The binder covered a largely helical patch on a response regulator receiver domain protein from Chloroflexota, along with the neighboring loops. The surface combined exposed hydrophobic side chains with polar groups and accessible backbone.

Target sequence: MSYSLLIVDDNLSLANLYQIVFERQAWRVSRVSSGQEALTSLSAAVPDVVLLDVMMPDMNGIEVCRRIRDAYPTPPPRIVVYTANARSETRETSLAAGADIFFTKTVSVFELPARILAYLQQTDRPG

Starting design, a 64-residue minibinder: SPSEEVARGLTPRQRRNLKEALRHEIDFAERMLRGEIMPITERERRAYERNRREAVRLLRRLSQ

Folding the sequences together gives this model.
């Protein structure tokens, strides 16, 4: 009954923060530190949500979105981008690459689980 | 509050990890506000100020 989250981030402090925040809201959390590890993790178990930043210094987050969506053309997973980069071009390219939600870091990290949950509940209705 | 809810019932290790993460969040917000990462609008500035204040308050609470 709980949602699952894969965090894709090579910054240990950020991954720790996201994990604490989401686990407090009863999410099951896994973490990887590269796009390749994300694809490997997905091949073993598809999470409800992937959380990633497109501005990771050693990882092209938009390319990660593309690779995930190529392998999984429809949700799951939902791909949530959470990034400092608020340029409209970045939002547009992220969504075109397959991201389902684009948040800038003006959204408080503590609000992320509720915002993502609301999206899932609106889009996961039985058809 | 969502930030206060996160802080309840933490183990000592979780508390240390959260405090370190909050210091990084504060530093990140301050660098954004100083224009060191990218340009921001006035609305974005207000949001980063709010996020910084929230993180500072929680860090102080965890440090008591």

Binder helix 1 lay against target V21 and F110, and helix 2 crossed target S13, L17, A84 and K105. A binder loop reached target M55, A84 and N85, while helix 3 followed the target from K105 to F110. All structures and binding changes were computed by a model that scored predicted interfaces, and none was measured. Each variant was built on the template, the best design so far, and compared with it.

## Variant 1: V6W, L18V, E54M

With V6W, L18V and E54M, the modelled interaction got weaker. In binder helix 1, tryptophan kept the valine's contacts with target V21 and F110 and added I20 and R24. Binder V18 settled against target L17, which the leucine had only grazed. In helix 3, however, binder E54 had hydrogen-bonded to target S108 and touched F110, whereas methionine found no stable partner. Binder P2 and L22 also left target F110. These losses may have outweighed the tryptophan's wider reach.

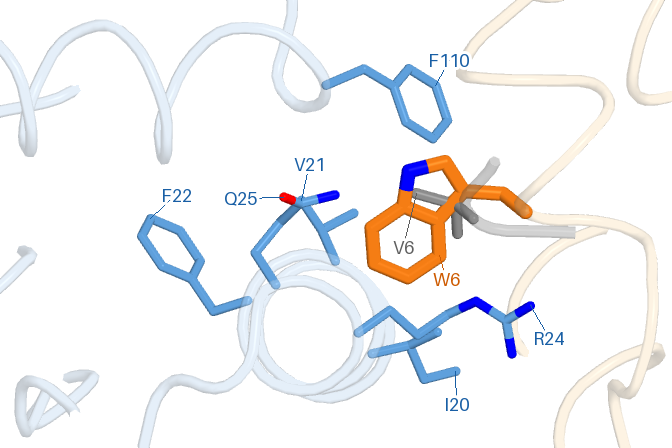
V6W beside target I20, V21, R24 and F110, with the old side chain gray, the new one orange and target residues blue. Only one of the repeated predictions is pictured each time, with dashes for its possible hydrogen bonds; a bond that most other predictions lack is treated as absent in the text.

## Variant 2: E5F, E25R, M38I

Predicted affinity rose with E5F, E25R and M38I. In binder helix 1, phenylalanine rested against target Q25, which the glutamate had hardly reached. In helix 2, arginine kept the contact with target L17 and extended to V109, plausibly through its long aliphatic stem. In the loop, isoleucine retained the methionine's partners, target M55, A84 and N85. Nearby, binder F28 traded target A84 for L14, and binder M32 took up A84. No swap could be credited alone, and all three entered the template.

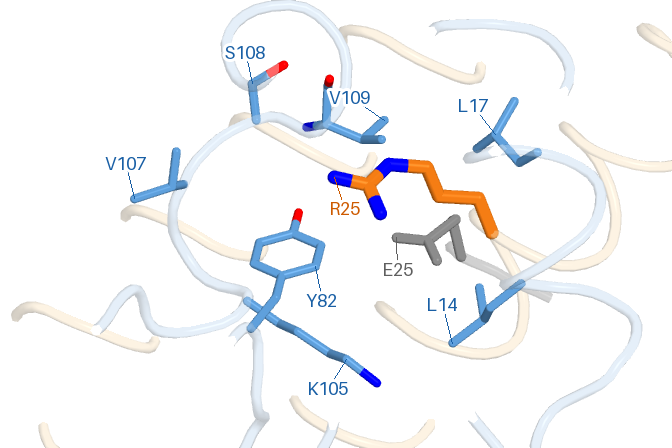
E25R near target L14, L17, K105 and V109.

## Variant 3: L10Y, L18K

The pair L10Y and L18K scored far below the template. Binder L10, in the first loop, had lain against target R24, and binder L18, in helix 2, against target I20. The variant could not be placed reliably, so its contacts were unknown. A charged lysine would probably suit the isoleucine surface poorly, although the bulkier tyrosine may also have interfered.

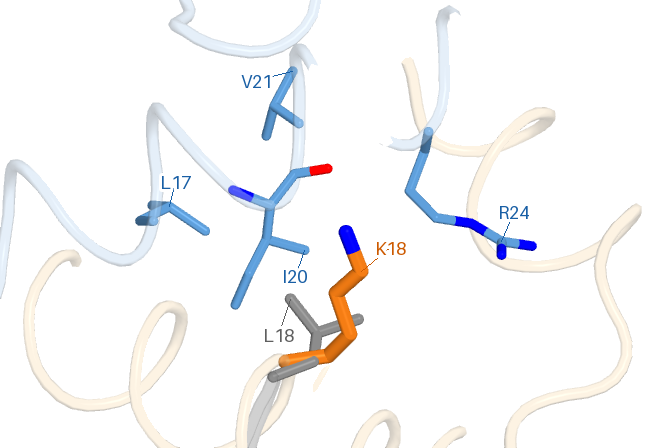
L18K near target L17, I20, V21 and R24, with the variant laid onto the earlier design's pose.

## Variant 4: N17P, Y48L, N51Q

After N17P, Y48L and N51Q, the modelled interface deteriorated sharply, and no dependable binding geometry emerged. In binder helix 3, Y48 had covered target K105 and T106 while N51 hydrogen-bonded to their backbone. Leucine removed the aromatic surface, and glutamine lengthened the amide's reach. Binder N17 had only skimmed target N16 and I20, but a proline there could have distorted helix 2.

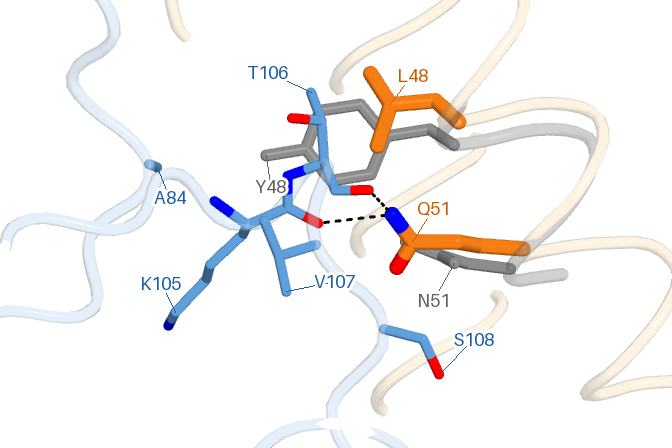
N51Q and Y48L beside target K105, T106, V107 and S108.

## Variant 5: N51D, E54R

Combining N51D with E54R made predicted affinity fall steeply and left the binder's position uncertain. Both swaps altered hydrogen-bonding residues of binder helix 3. Unlike asparagine, aspartate cannot donate a side-chain hydrogen bond to backbone carbonyls such as those of target K105 and T106. Arginine reversed the charge of the glutamate that had engaged target S108. Either change could have loosened the helix from the target.

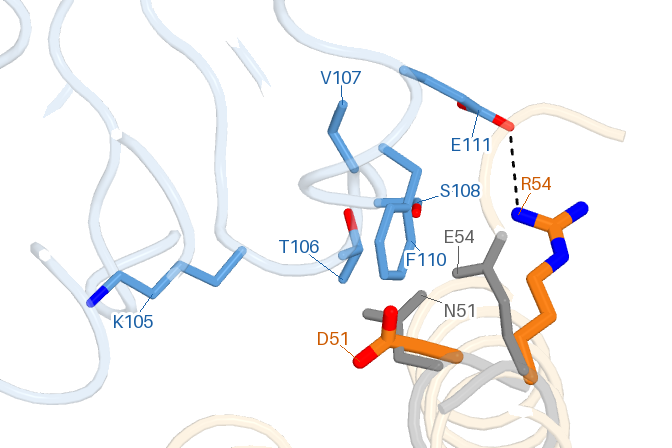
N51D and E54R along target K105, T106, S108 and F110.

## Variant 6: L18I, L58N

The modelled interaction got much weaker with L18I and L58N, and the model did not settle on a pose. Binder L58, in helix 3, had leaned on target F110, and a small polar asparagine would be a poor partner for that ring. Isoleucine kept binder position 18 hydrophobic opposite target I20, although its branching may have fitted the helix less well.

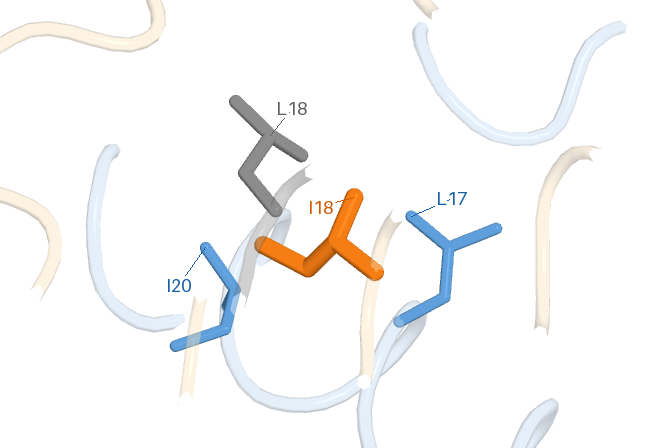
L18I next to target L17 and I20.

## Variant 7: V6D, L22F

A variant carrying V6D and L22F scored well below the template. Binder V6 had nestled among target V21, R24 and F110, so aspartate would have put a charge into a largely hydrophobic site. Phenylalanine added bulk at binder position 22 in helix 2, previously at the fringe of target L17 and F110. With no trustworthy complex to inspect, both explanations remained inferences.

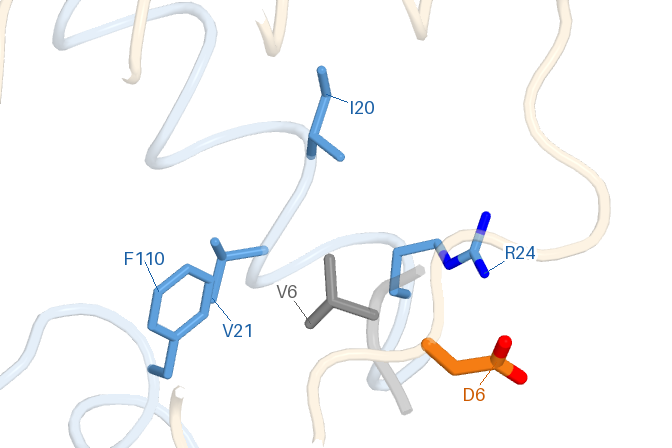
V6D among target I20, V21, R24 and F110.

## Variant 8: V6S, G9Q, F28L

Predicted affinity fell markedly with V6S, G9Q and F28L, again without a reliable pose. Serine offered little nonpolar surface for target V21 and F110, and leucine removed the binder helix 2 ring that had spanned target L14 and K105. Binder G9 had only brushed target R24, but replacing a glycine may have restricted the loop's conformation.

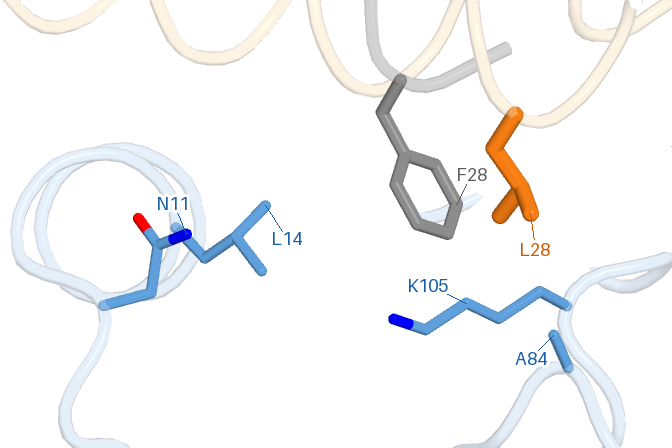
F28L near target N11, L14, A84 and K105.

## Variant 9: Q14N, L22V, N51Q

With Q14N, L22V and N51Q, the modelled interface deteriorated substantially. Binder Q51 preserved the hydrogen bonds to the backbone of target K105 and T106. In helix 2, binder N14 came just within reach of target I20, while V22 lost the leucine's marginal contacts. Elsewhere, binder L10 left target R24, binder R25 left target V109, and the backbone hydrogen bond to target R24 passed from binder V6 to F5. These shifts suggested a subtly altered fit but did not clearly explain so large a loss.

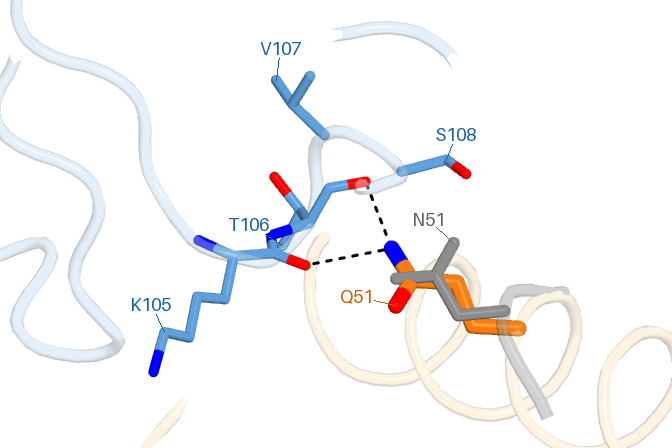
N51Q beside target K105, T106, V107 and S108.

## Variant 10: R8D, G9E, I38F

The loop swaps R8D, G9E and I38F made the modelled interaction far weaker. Binder E9 formed a salt bridge with target R24, but position 8 lost its backbone hydrogen bond to the same residue. Binder F38 kept target M55 and N85 and exchanged A84 for R87. Helix 1 also rearranged, with binder F5 moving from target Q25 to I20, V21 and F110, and binder V6 leaving target V21. The salt bridge apparently could not offset the disturbance.

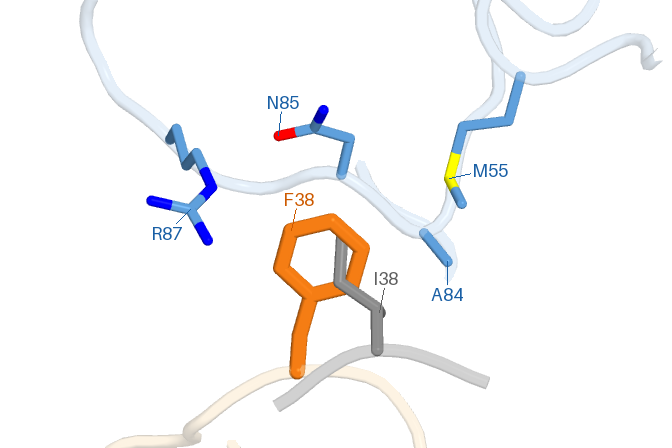
I38F beside target M55, A84, N85 and R87.

## Variant 11: N17F, L22Y, R25H

Together, N17F, L22Y and R25H scored far below the template, and the predicted placement was unreliable. All lay in binder helix 2. The shorter histidine may have failed to span target L17 and V109 as arginine had. The other swaps put large rings where the binder had only skirted the target, near N16 and I20 and near L17 and F110, possibly crowding the interface.

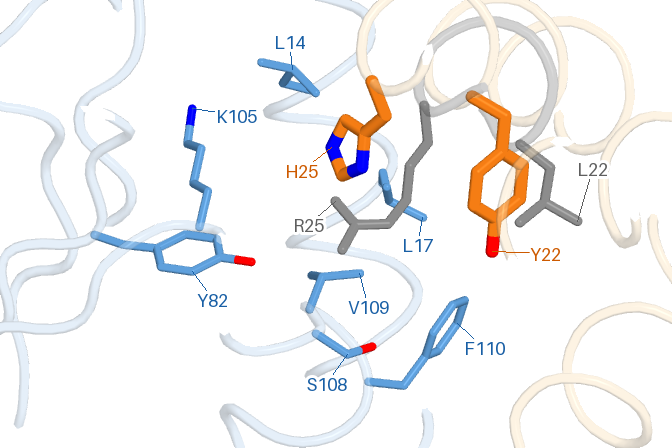
R25H and L22Y near target L14, L17, V109 and F110.

## Variant 12: F5I, R8M, E44M

A large fall in predicted affinity followed F5I, R8M and E44M. Binder F5 had touched target Q25, binder R8 had made a backbone hydrogen bond with target R24, and binder E44 in helix 3 had rested on target T106. No convincing pose remained, and the old contacts did not identify a cause. Losing two charged residues might have affected the binder's own fold.

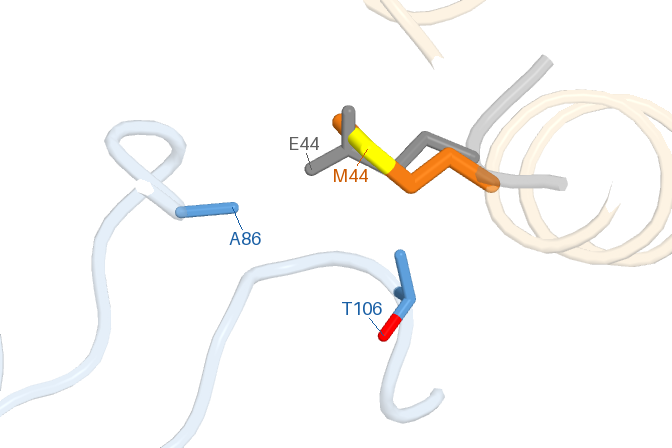
E44M near target A86 and T106.

## Variant 13: L18R, A21V, N51Q

The modelled interface deteriorated severely with L18R, A21V and N51Q, and the binder adopted a different pose. Binder position 18 left target I20 and, as arginine, formed a salt bridge with target D58. Binder position 21 moved from target L17 to M55, M56 and P57, and binder Q51 hydrogen-bonded to target N11 instead of the K105 and T106 backbone. Added charge and bulk in helix 2 may have made the original site harder to occupy.

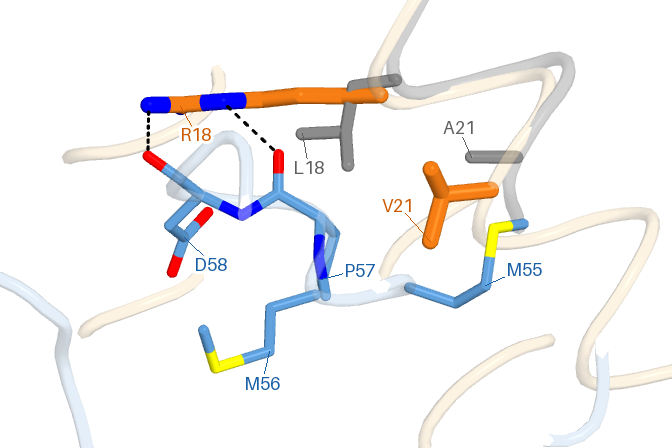
A21V and L18R near target M55, M56, P57 and D58, with the old binder laid onto the new pose.

## Variant 14: H24Y, L58H

Introducing H24Y and L58H left the modelled interaction much weaker. In binder helix 2, tyrosine kept the histidine's contact with target S13, reached L14 and hydrogen-bonded to N11. Binder H58 still touched target F110, though with a more polar side chain. Meanwhile, binder S3 lost target F110, and binder F5 replaced V6 against target V21. As in variant 10, local gains came with a shifted helix 1, which may have cost more.

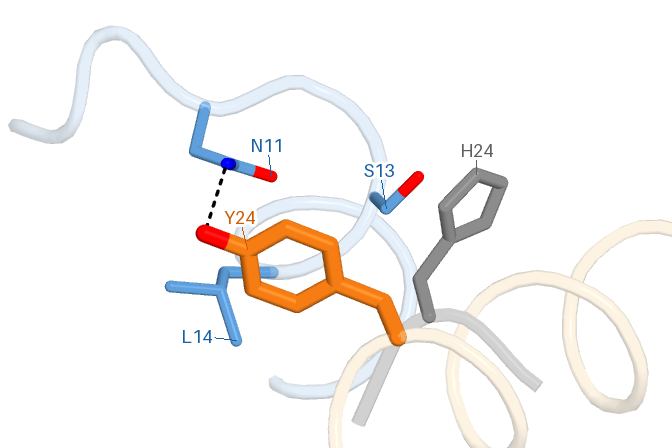
H24Y beside target N11, S13 and L14.

## Variant 15: F28I, N51S

Predicted affinity fell a long way with F28I and N51S, and the complex could not be modelled with confidence. Both swaps shortened binder side chains around target K105. Isoleucine probably could not bridge target L14 and K105 as the ring had, and serine may have been too short to hydrogen-bond to the backbone of target K105 and T106.

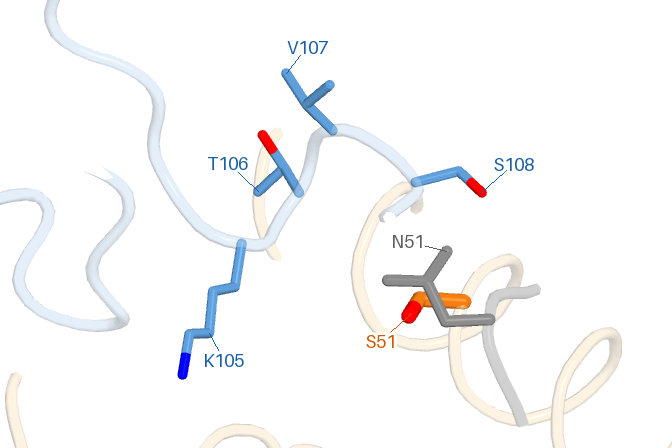
N51S near target K105, T106, V107 and S108.

## Variant 16: P2A, H24G

With P2A and H24G, the modelled interface improved. At the start of binder helix 1, alanine kept the proline's contact with target F110. Glycine gave up the histidine's contact with target S13 and only grazed S13 and L14, while binder A21 gained target N16. Removing the ring may have let helix 2 sit closer, but the contacts did not establish which swap helped. Both were carried into the template.

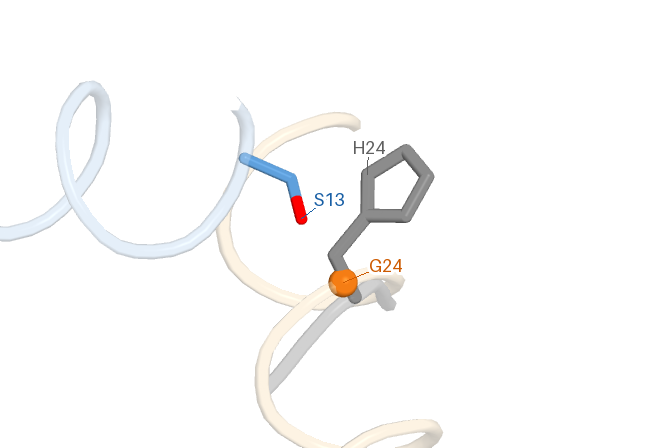
H24G next to target S13.

## Variant 17: F5E, G24H

The reversions F5E and G24H left predicted affinity essentially unchanged. Binder E5 scarcely reached target Q25, while binder H24 regained target S13. Binder L18 lost target I20, and binder A21 lost target N16. Unless the swaps offset each other, neither the phenylalanine nor the glycine was essential, which cautioned against crediting them for the earlier gains. The template was retained.

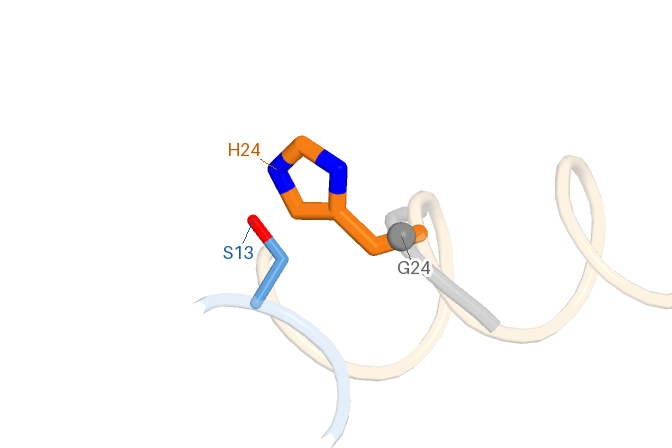
G24H next to target S13.

## Final design and target preferences

Variant 16 was the best design, carrying P2A, E5F, H24G, E25R and M38I. It scored far above the starting design and had a confidently predicted interface.

Final sequence: SASEFVARGLTPRQRRNLKEALRGRIDFAERMLRGEIIPITERERRAYERNRREAVRLLRRLSQ

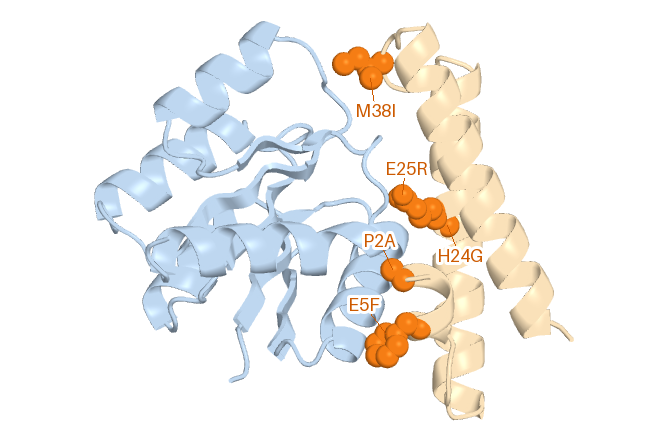
The final complex, with the target pale blue, the binder pale orange and side chains that differ from the start shown as orange spheres.

Because swaps were always combined, the preferences at individual positions remained inferences. The predictions favored hydrophobic cover on target L17, I20, V21 and F110, supplied by a compact valine at binder position 6, leucines at 18 and 58, and alanine at 21. They also favored a long side chain at binder position 25 over target L17, an aromatic ring at 28 between target L14 and K105, and an aliphatic residue at 38 against target M55, A84 and N85.

The favored polar anchors were binder N51 on the backbone of target K105 and T106, with binder Y48 alongside, binder E54 on target S108, and backbone hydrogen bonds from binder V6 and R8 to target R24. Binder positions 5 and 24 appeared more tolerant.

The predictions disfavored variants with polar or charged residues at binder positions 6, 18 or 58, a smaller residue at 28, or any of the tested replacements at 22, 51 or 54. New salt bridges and larger rings brought no predicted gain in variants where helix 1 shifted or the binder left its original pose.